# Redesigning an antibody Fv against Protein YciF

The target is Protein YciF from Verrucomicrobiota, possibly a single domain of it: MKLDTLQKLYTEELRDLYNAENQLLKALPKMAKAASSEELKNAFEKHLEQTKGHVERLEQVFEELGETRRVRHAVL

The starting Fv, numbered sequentially along each chain: VH: EVQLQQSGADLVKPGASVKLSCTASGFTSTNNYIHWVKQRPEQGLEWIGRIRLDSGITKYDPKFQGKATITTDTSSNTAYLQLSSLTSEDTAVYYCASRPESMIGSLSYWGQGTSVTVSS VL: DIQMTQSPASLSASVGETVTITCRASGNEELLVAWYQQKQGKSPQLLVYSASSLADGVPSRFSGSGSGTQYSLKINSLQPEDFGSYYCQHHYMGRMTFGGGTKLEIK

This is the structural model for those sequences.
Amino acid sequence: MKLDTLQKLYTEELRDLYNAENQLLKALPKMAKAASSEELKNAFEKHLEQTKGHVERLEQVFEELGETRRVRHAVL
Amino acid sequence: EVQLQQSGADLVKPGASVKLSCTASGFTSTNNYIHWVKQRPEQGLEWIGRIRLDSGITKYDPKFQGKATITTDTSSNTAYLQLSSLTSEDTAVYYCASRPESMIGSLSYWGQGTSVTVSS
Amino acid sequence: DIQMTQSPASLSASVGETVTITCRASGNEELLVAWYQQKQGKSPQLLVYSASSLADGVPSRFSGSGSGTQYSLKINSLQPEDFGSYYCQHHYMGRMTFGGGTKLEIK
Repeated sequence: MKLDTLQKLYTEELRDLYNAENQLLKALPKMAKAASSEELKNAFEKHLEQTKGHVERLEQVFEELGETRRVRHAVL
Repeated sequence: EVQLQQSGADLVKPGASVKLSCTASGFTSTNNYIHWVKQRPEQGLEWIGRIRLDSGITKYDPKFQGKATITTDTSSNTAYLQLSSLTSEDTAVYYCASRPESMIGSLSYWGQGTSVTVSS
Repeated sequence: DIQMTQSPASLSASVGETVTITCRASGNEELLVAWYQQKQGKSPQLLVYSASSLADGVPSRFSGSGSGTQYSLKINSLQPEDFGSYYCQHHYMGRMTFGGGTKLEIK
């Protein structure tokens, strides 16, 4: 398998994960507001903070993938 | 509280370059970005690009590649926007903006704007 | 590249009315959407982030909604201080795009 093909497949999987995390960023505040108990509300709020971290890390991975390609291109 | 202080207004001639600054204070987190936004007189907002202050990694709207260069001085929490080969289309107010608390895709803090006028 | 179509471009309404501004994105990406208010001669101010979360200090008469490709900002019981321009803005993978804006005028 060519390196470019593997990187394209990997990037598509990361993009799918990013889309799912963005759906959660929009849904979790609504779930927390609608929660019937303080325990459930706290669980949704904790999940929201974890989701923010996931999105941040995913964007950093995309930045690193683009930076790696840029550096490789410049050296070659 | 986060504050963004921008450099003063500039009057420049066509073909010249200009470099605008934006100094941030009050950040309490890491991974801070400065975004640049253009607004022509009586026009809407246009995103130019962003820079991550700790790494200098940038991202641009394709329309501004070749026109705009965003840099940073991490020792002073300052971002710069350089505009080259100025034309009348570059006459605008330029804002810097940031979101220091989380990556939620929005801009909660804005500088006061810097007016750039390109006149022949 | 994702295009944002904001409508209407201008809107005239009376104090006390309810207005809705819409923003439509091209493509299938799951966007983060924000809404901003800008008064004449001032910097933009964030109203809504993540489609429906109100920014601190924003009156509850403002609300955002939407998912996928269509998003809305609703202003209930319009007040004189709500006069100005409104912009939607999407974020996807570090890139942002603003809608064309809506100028809200009081009748």

All structures and binding effects described here are predicted by computation, and none has been measured.

Step 1. VL S50Q is predicted to be neutral. The original serine, in CDR-L2, only grazes target Leu25 and Lys26, and glutamine does no more despite its extra length. A longer polar side chain apparently finds nothing to hold here, and the starting design remains the reference.

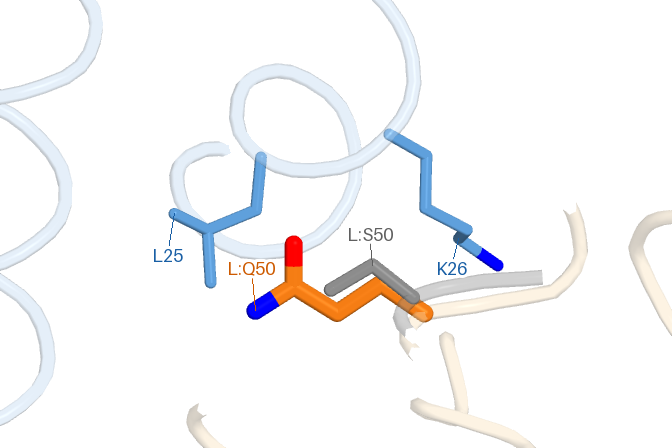
VL S50Q beside target Leu25 and Lys26, with the old side chain in gray, the new one in orange and the target's residues in blue. Only one of the repeated predictions is pictured each time, with dashes for its possible hydrogen bonds; some don't hold up in repeat predictions, and the text doesn't count them.

Step 2. VL A51D ranks about level with the reference and is not kept. This CDR-L2 alanine rests against target Lys26, and aspartate preserves that contact while adding a salt bridge to the lysine. However, the framework residue VL Tyr71 loses its hydrogen bond to the same lysine, so the swap may simply trade one polar partner for another. Across the interface, VH Arg99 gains a salt bridge with target Glu59 and VH Asn31 loses its hydrogen bond to target Glu56.

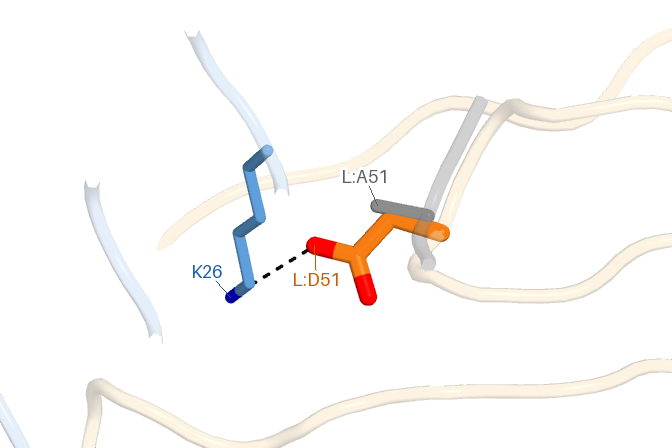
VL A51D next to target Lys26.

Step 3. VL L32S gives a poorer predicted binder, so the leucine stays. In the reference this CDR-L1 side chain lies against target Asn22 and Leu25, covering part of a helix face. With serine the complex cannot be placed reliably, which leaves no new contacts to read. The likely explanation is that a small polar residue cannot replace the nonpolar bulk that seats the loop on the helix.

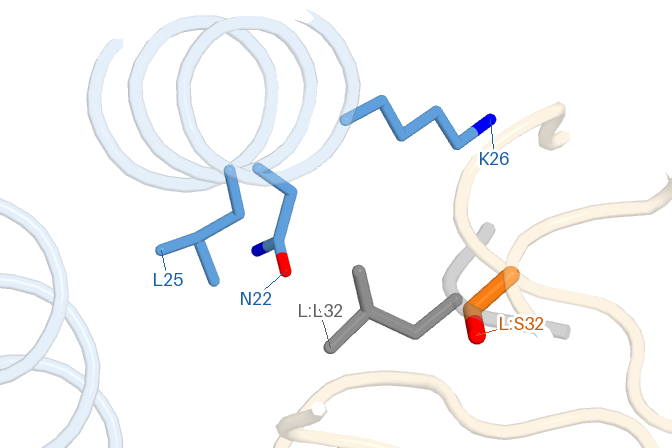
VL L32S with target Asn22, Leu25 and Lys26.

Step 4. VL Y92H is disfavored by the calculation and is dropped. The tyrosine, in CDR-L3, does two jobs: it fits against target Tyr18 and Asn19, and it hydrogen-bonds to that asparagine. The histidine variant yields no trustworthy binding geometry. Histidine is also aromatic and can form hydrogen bonds, but it is smaller and more polar, so the site probably depends on the reach and broad ring of tyrosine.

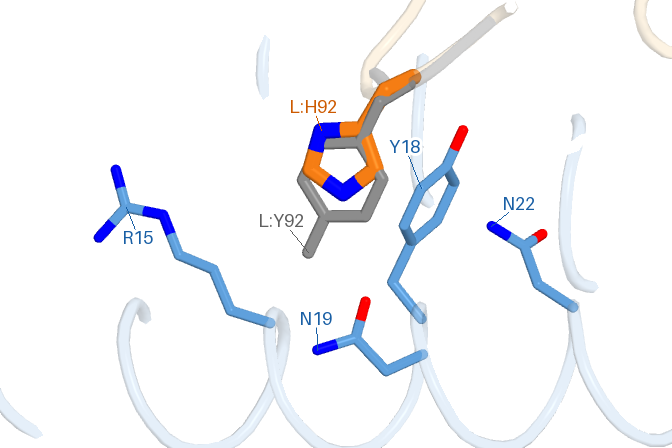
VL Y92H among target Arg15, Tyr18, Asn19 and Asn22.

Step 5. VH M103Y makes no appreciable difference to the ranking, and the reference stands. Although the position is in CDR-H3, neither methionine nor tyrosine holds a consistent contact with the target, so the added ring has no evident partner. Elsewhere, the VH Arg99 salt bridge to target Glu59 appears and the VH Asn31 hydrogen bond to target Glu56 disappears. The same exchange followed an unrelated swap in step 2, suggesting that these contacts shift easily between models.

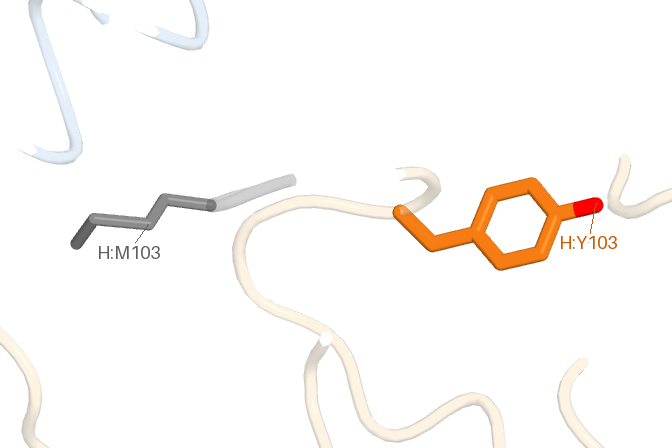
VH M103Y, with the old binder laid onto the new pose and no target residue close enough to be drawn.

Step 6. VL S50L ranks higher and becomes the reference. Where serine only brushed target Leu25 and Lys26, leucine makes a proper packing contact with Leu25. Since glutamine achieved nothing here, the gain probably comes from nonpolar character rather than length alone: one leucine covers another, beside the surface that VL Leu32 already engages. The VH Asn31 hydrogen bond to target Glu56 is lost again, without preventing the improvement.

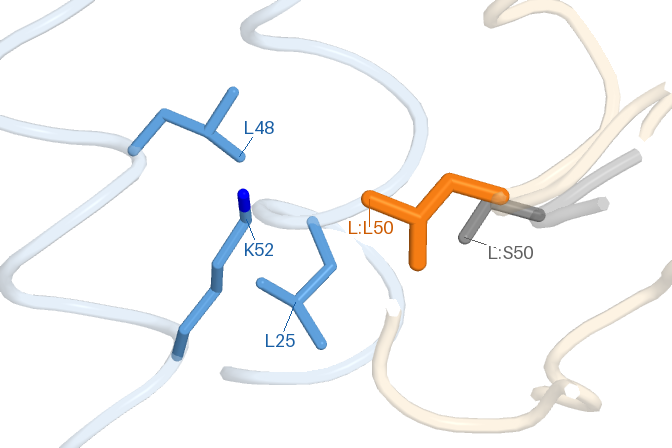
VL S50L with target Leu25, Leu48 and Lys52.

Step 7. With VH Y33F, predicted binding is essentially unchanged, and the tyrosine is retained. This CDR-H1 residue touches target Glu63 and hydrogen-bonds to it, whereas phenylalanine, lacking the hydroxyl, has no persistent target contact. The bond therefore seems to contribute little by itself, perhaps because the glutamate also has salt bridges from VH Arg50 and VH Arg52.

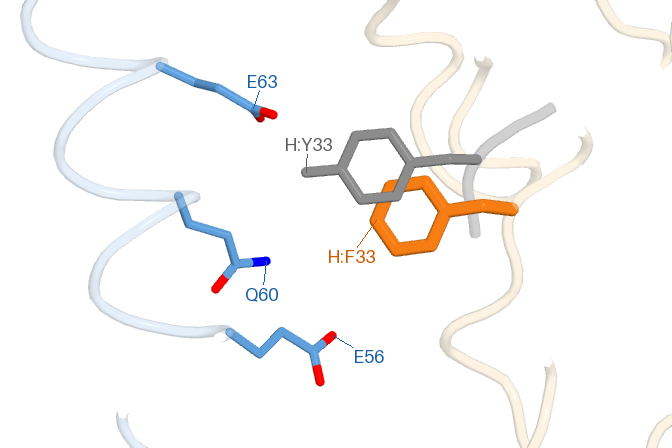
VH Y33F near target Glu56, Gln60 and Glu63.

Step 8. The calculation neither favors nor disfavors VH I57N, which is set aside. The CDR-H2 isoleucine is at the fringe of the interface, just reaching target Glu63 and Glu67. Asparagine settles more closely against Glu63 but forms no hydrogen bond with it. A polar amide is a reasonable neighbor for this acidic surface, yet closeness alone does not appear to help.

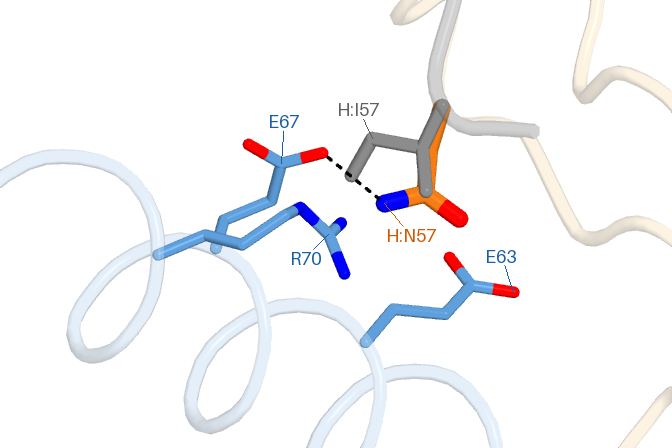
VH I57N near target Glu63, Glu67 and Arg70.

Step 9. VL M93L is predicted to be beneficial and joins VL S50L in the reference. The CDR-L3 methionine contacts target Arg15, Tyr18 and Phe62, and its backbone hydrogen-bonds to Tyr18. Leucine gives up the arginine contact but keeps both aromatic partners and the backbone bond. No contact is added that would explain the gain. One possibility is that a shorter, branched side chain fits the aromatic patch more snugly and loses less freedom on binding.

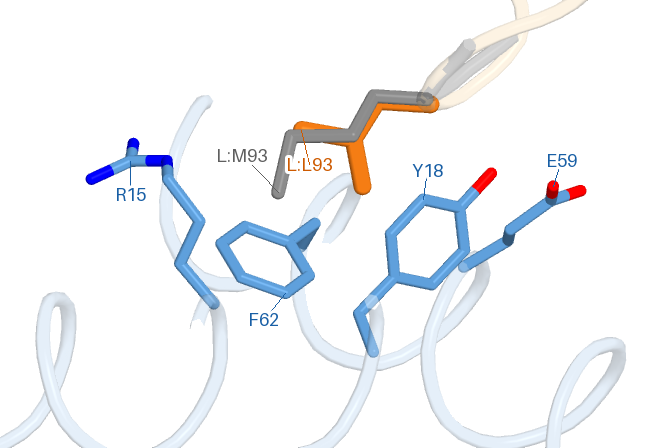
VL M93L among target Arg15, Tyr18, Glu59 and Phe62.

Step 10. VH N31S leaves the ranking about where it was and is not carried forward. In the current reference this CDR-H1 asparagine makes only glancing contact with target Gln60, and serine behaves the same way. VH Arg52 picks up a packing contact with that glutamine, to no noticeable effect. Shortening a side chain that was doing so little seems to cost nothing.

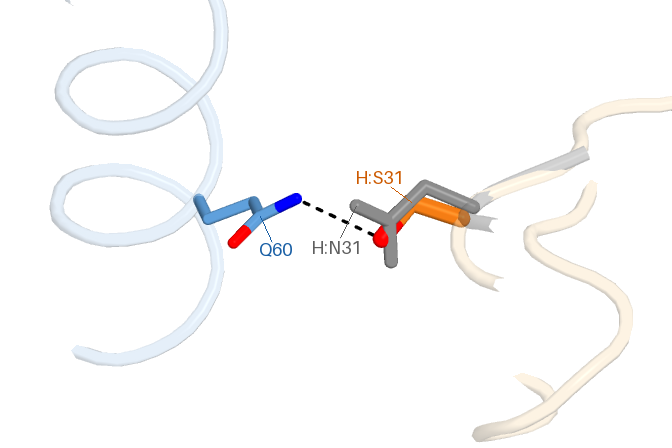
VH N31S beside target Gln60.

Step 11. VL E30N produces a better predicted binder, and the reference now carries VL E30N/S50L/M93L. The CDR-L1 glutamate lay against target Asn19 and Gln23, formed a salt bridge with target Lys26 and made a backbone hydrogen bond to target Asn22. Asparagine keeps the Asn19 contact and the backbone bond, gives up the salt bridge and hydrogen-bonds to Gln23. A neutral amide can both donate and accept hydrogen bonds, which may suit this amide-rich patch better than a charge that is costly to strip of water. The rest of the interface adjusts too, and may share in the gain: VH Tyr33 and VH Ile57 close in on target Glu63 and VH Arg52 on target Gln60, while VL His91 loses a hydrogen bond to target Glu59.

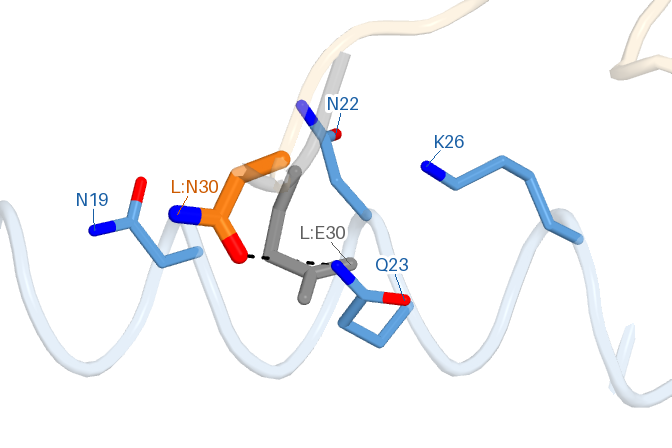
VL E30N with target Asn19, Asn22, Gln23 and Lys26.

Step 12. VH R52L ranks lower, so the arginine is kept. From CDR-H2 it runs along target Gln60 and ends in a salt bridge with target Glu63. Leucine, shorter and uncharged, maintains neither contact. This acidic part of the target appears to call for a long, positively charged side chain, and the contrast with step 7 suggests that VH Arg52 matters more here than the hydroxyl of VH Tyr33.

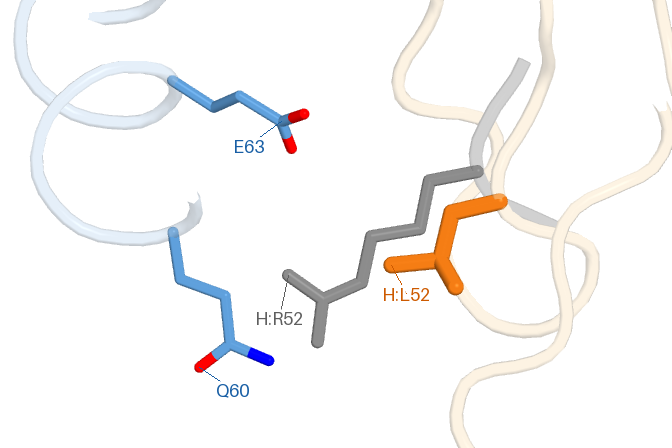
VH R52L facing target Gln60 and Glu63.

Step 13. VL E29D is neutral in the calculation, and the reference is unchanged. This CDR-L1 glutamate hydrogen-bonds to target Gln23 and Lys26 through the backbone. Aspartate keeps the bond to Gln23 and loses the one to Lys26, while VH Asn31 gains a hydrogen bond to target Gln60. Because the position works through main-chain atoms, it is plausible that shortening the acidic side chain matters little.

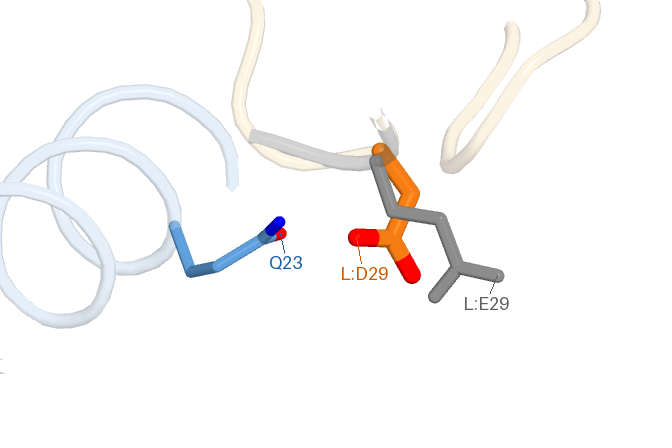
VL E29D next to target Gln23.

Step 14. VL L93P is strongly disfavored by the calculation, and leucine stays. Proline still sits against target Tyr18 and Phe62, but the backbone hydrogen bond to Tyr18, which both methionine and leucine made, is gone. Proline has no amide hydrogen to donate and restricts the main chain, so it probably disturbs the way CDR-L3 meets the helix. Consistent with that, neighboring VL Tyr92 loses its hydrogen bond to target Asn19. Farther off, VL Glu29 loses its backbone bond to target Gln23, VH Arg52 slips off target Gln60, and VH Glu101 comes close to the like-charged target Glu56. New contacts from VL Asn30 to target Gln23 and from VL His91 to target Glu59 evidently do not compensate.

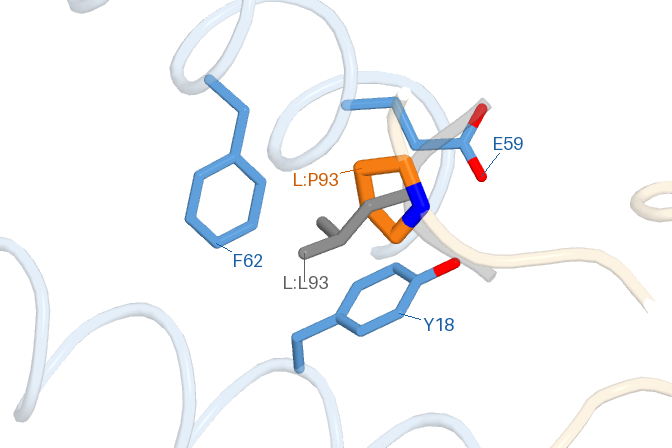
VL L93P with target Tyr18, Glu59 and Phe62.

Step 15. VH N31R is predicted to bind about as well as the reference and is not adopted. Where asparagine hardly reached target Gln60, arginine lies against it and adds a salt bridge with target Glu56. At the same time VH Arg52 loses its own contact with Gln60, so part of the apparent gain may be an exchange. With asparagine, serine and arginine all ranking alike, this position seems to have little influence, even when it supplies a complementary charge.

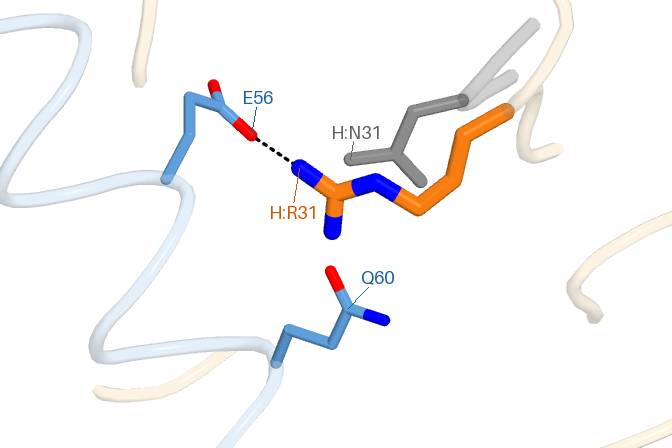
VH N31R near target Glu56 and Gln60.

Step 16. VL H91Y ranks alongside the reference, which keeps its histidine. That CDR-L3 residue only skims target Tyr18 and Glu59, whereas the longer tyrosine presses against Glu59 and hydrogen-bonds to it. VL Leu32 also gains a contact with target Lys26. In return, VH Arg52 and VH Ile57 lose their packing against target Gln60 and Glu63, respectively. The gains on VL may be offset by this looser fit of CDR-H2.

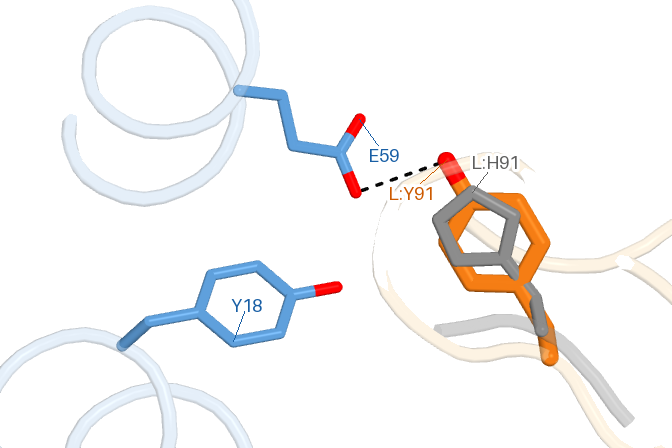
VL H91Y with target Tyr18 and Glu59.

Step 17. VL L50E gives a much poorer predicted binder and is discarded. The close contact between leucine and target Leu25 gives way to marginal ones with target Leu25, Lys26 and Lys52. Although both lysines are nearby, the glutamate forms no salt bridge with either, and a new one between VH Arg50 and target Glu59 does not rescue the design. Taken with serine and glutamine, the result suggests that this position rewards nonpolar cover of Leu25, and that an unpaired charge is a poor fit beside it.

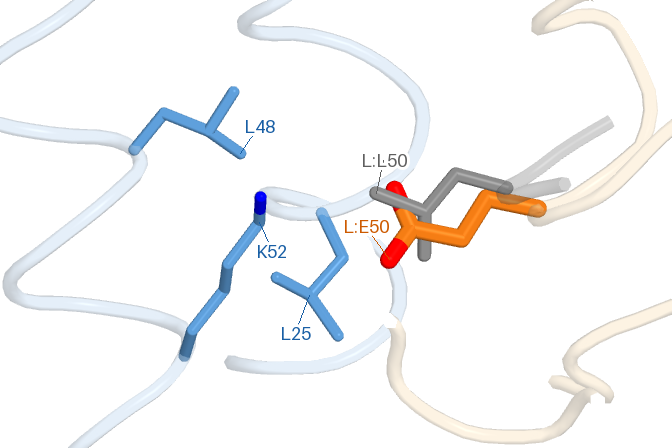
VL L50E with target Leu25, Leu48 and Lys52.

The best design overall is the reference from step 11, which carries VL E30N/S50L/M93L and leaves VH unchanged. It ranks far higher than the starting Fv, although its predicted interface is only moderately confident.

Its sequence is: VH: EVQLQQSGADLVKPGASVKLSCTASGFTSTNNYIHWVKQRPEQGLEWIGRIRLDSGITKYDPKFQGKATITTDTSSNTAYLQLSSLTSEDTAVYYCASRPESMIGSLSYWGQGTSVTVSS VL: DIQMTQSPASLSASVGETVTITCRASGNENLLVAWYQQKQGKSPQLLVYLASSLADGVPSRFSGSGSGTQYSLKINSLQPEDFGSYYCQHHYLGRMTFGGGTKLEIK

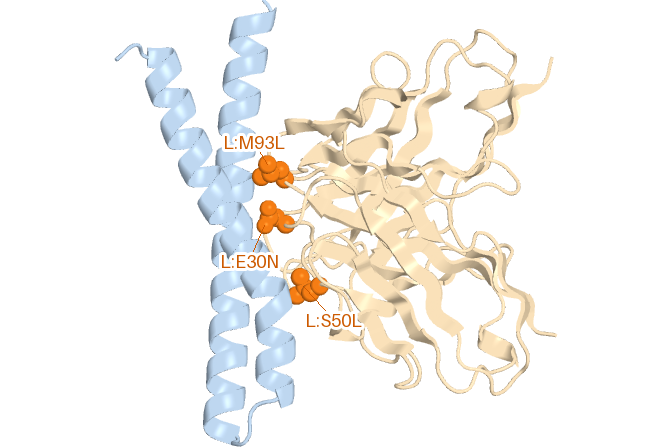
The whole final complex, with the target in pale blue, the binder in pale orange and the side chains that differ from the start as orange spheres.

For this helical site, the predictions favor nonpolar side chains on the hydrophobic patches, with matched polar groups around them. Target Leu25 is best served by leucines at VL 32 and VL 50, and VH Ile104 also covers it in the final model, though that position was not varied. Around target Tyr18, Asn19 and Phe62, the preference is for tyrosine at VL 92 and leucine at VL 93, with the backbone hydrogen bond to Tyr18 intact. The amide patch of target Asn19, Asn22 and Gln23 favors neutral asparagine over glutamate at VL 30, while target Gln60 and Glu63 favor the reach and positive charge of arginine at VH 52.

The predictions argue against a small polar residue at VL 32, a charge like glutamate's at VL 50, histidine at VL 92, proline at VL 93 and a shorter nonpolar residue at VH 52. The swaps tried at VH 31, 33, 57 and 103 and at VL 29, 51 and 91 make little predicted difference, even when they add a salt bridge or hydrogen bond, so a new polar contact is not by itself a sign of a better design.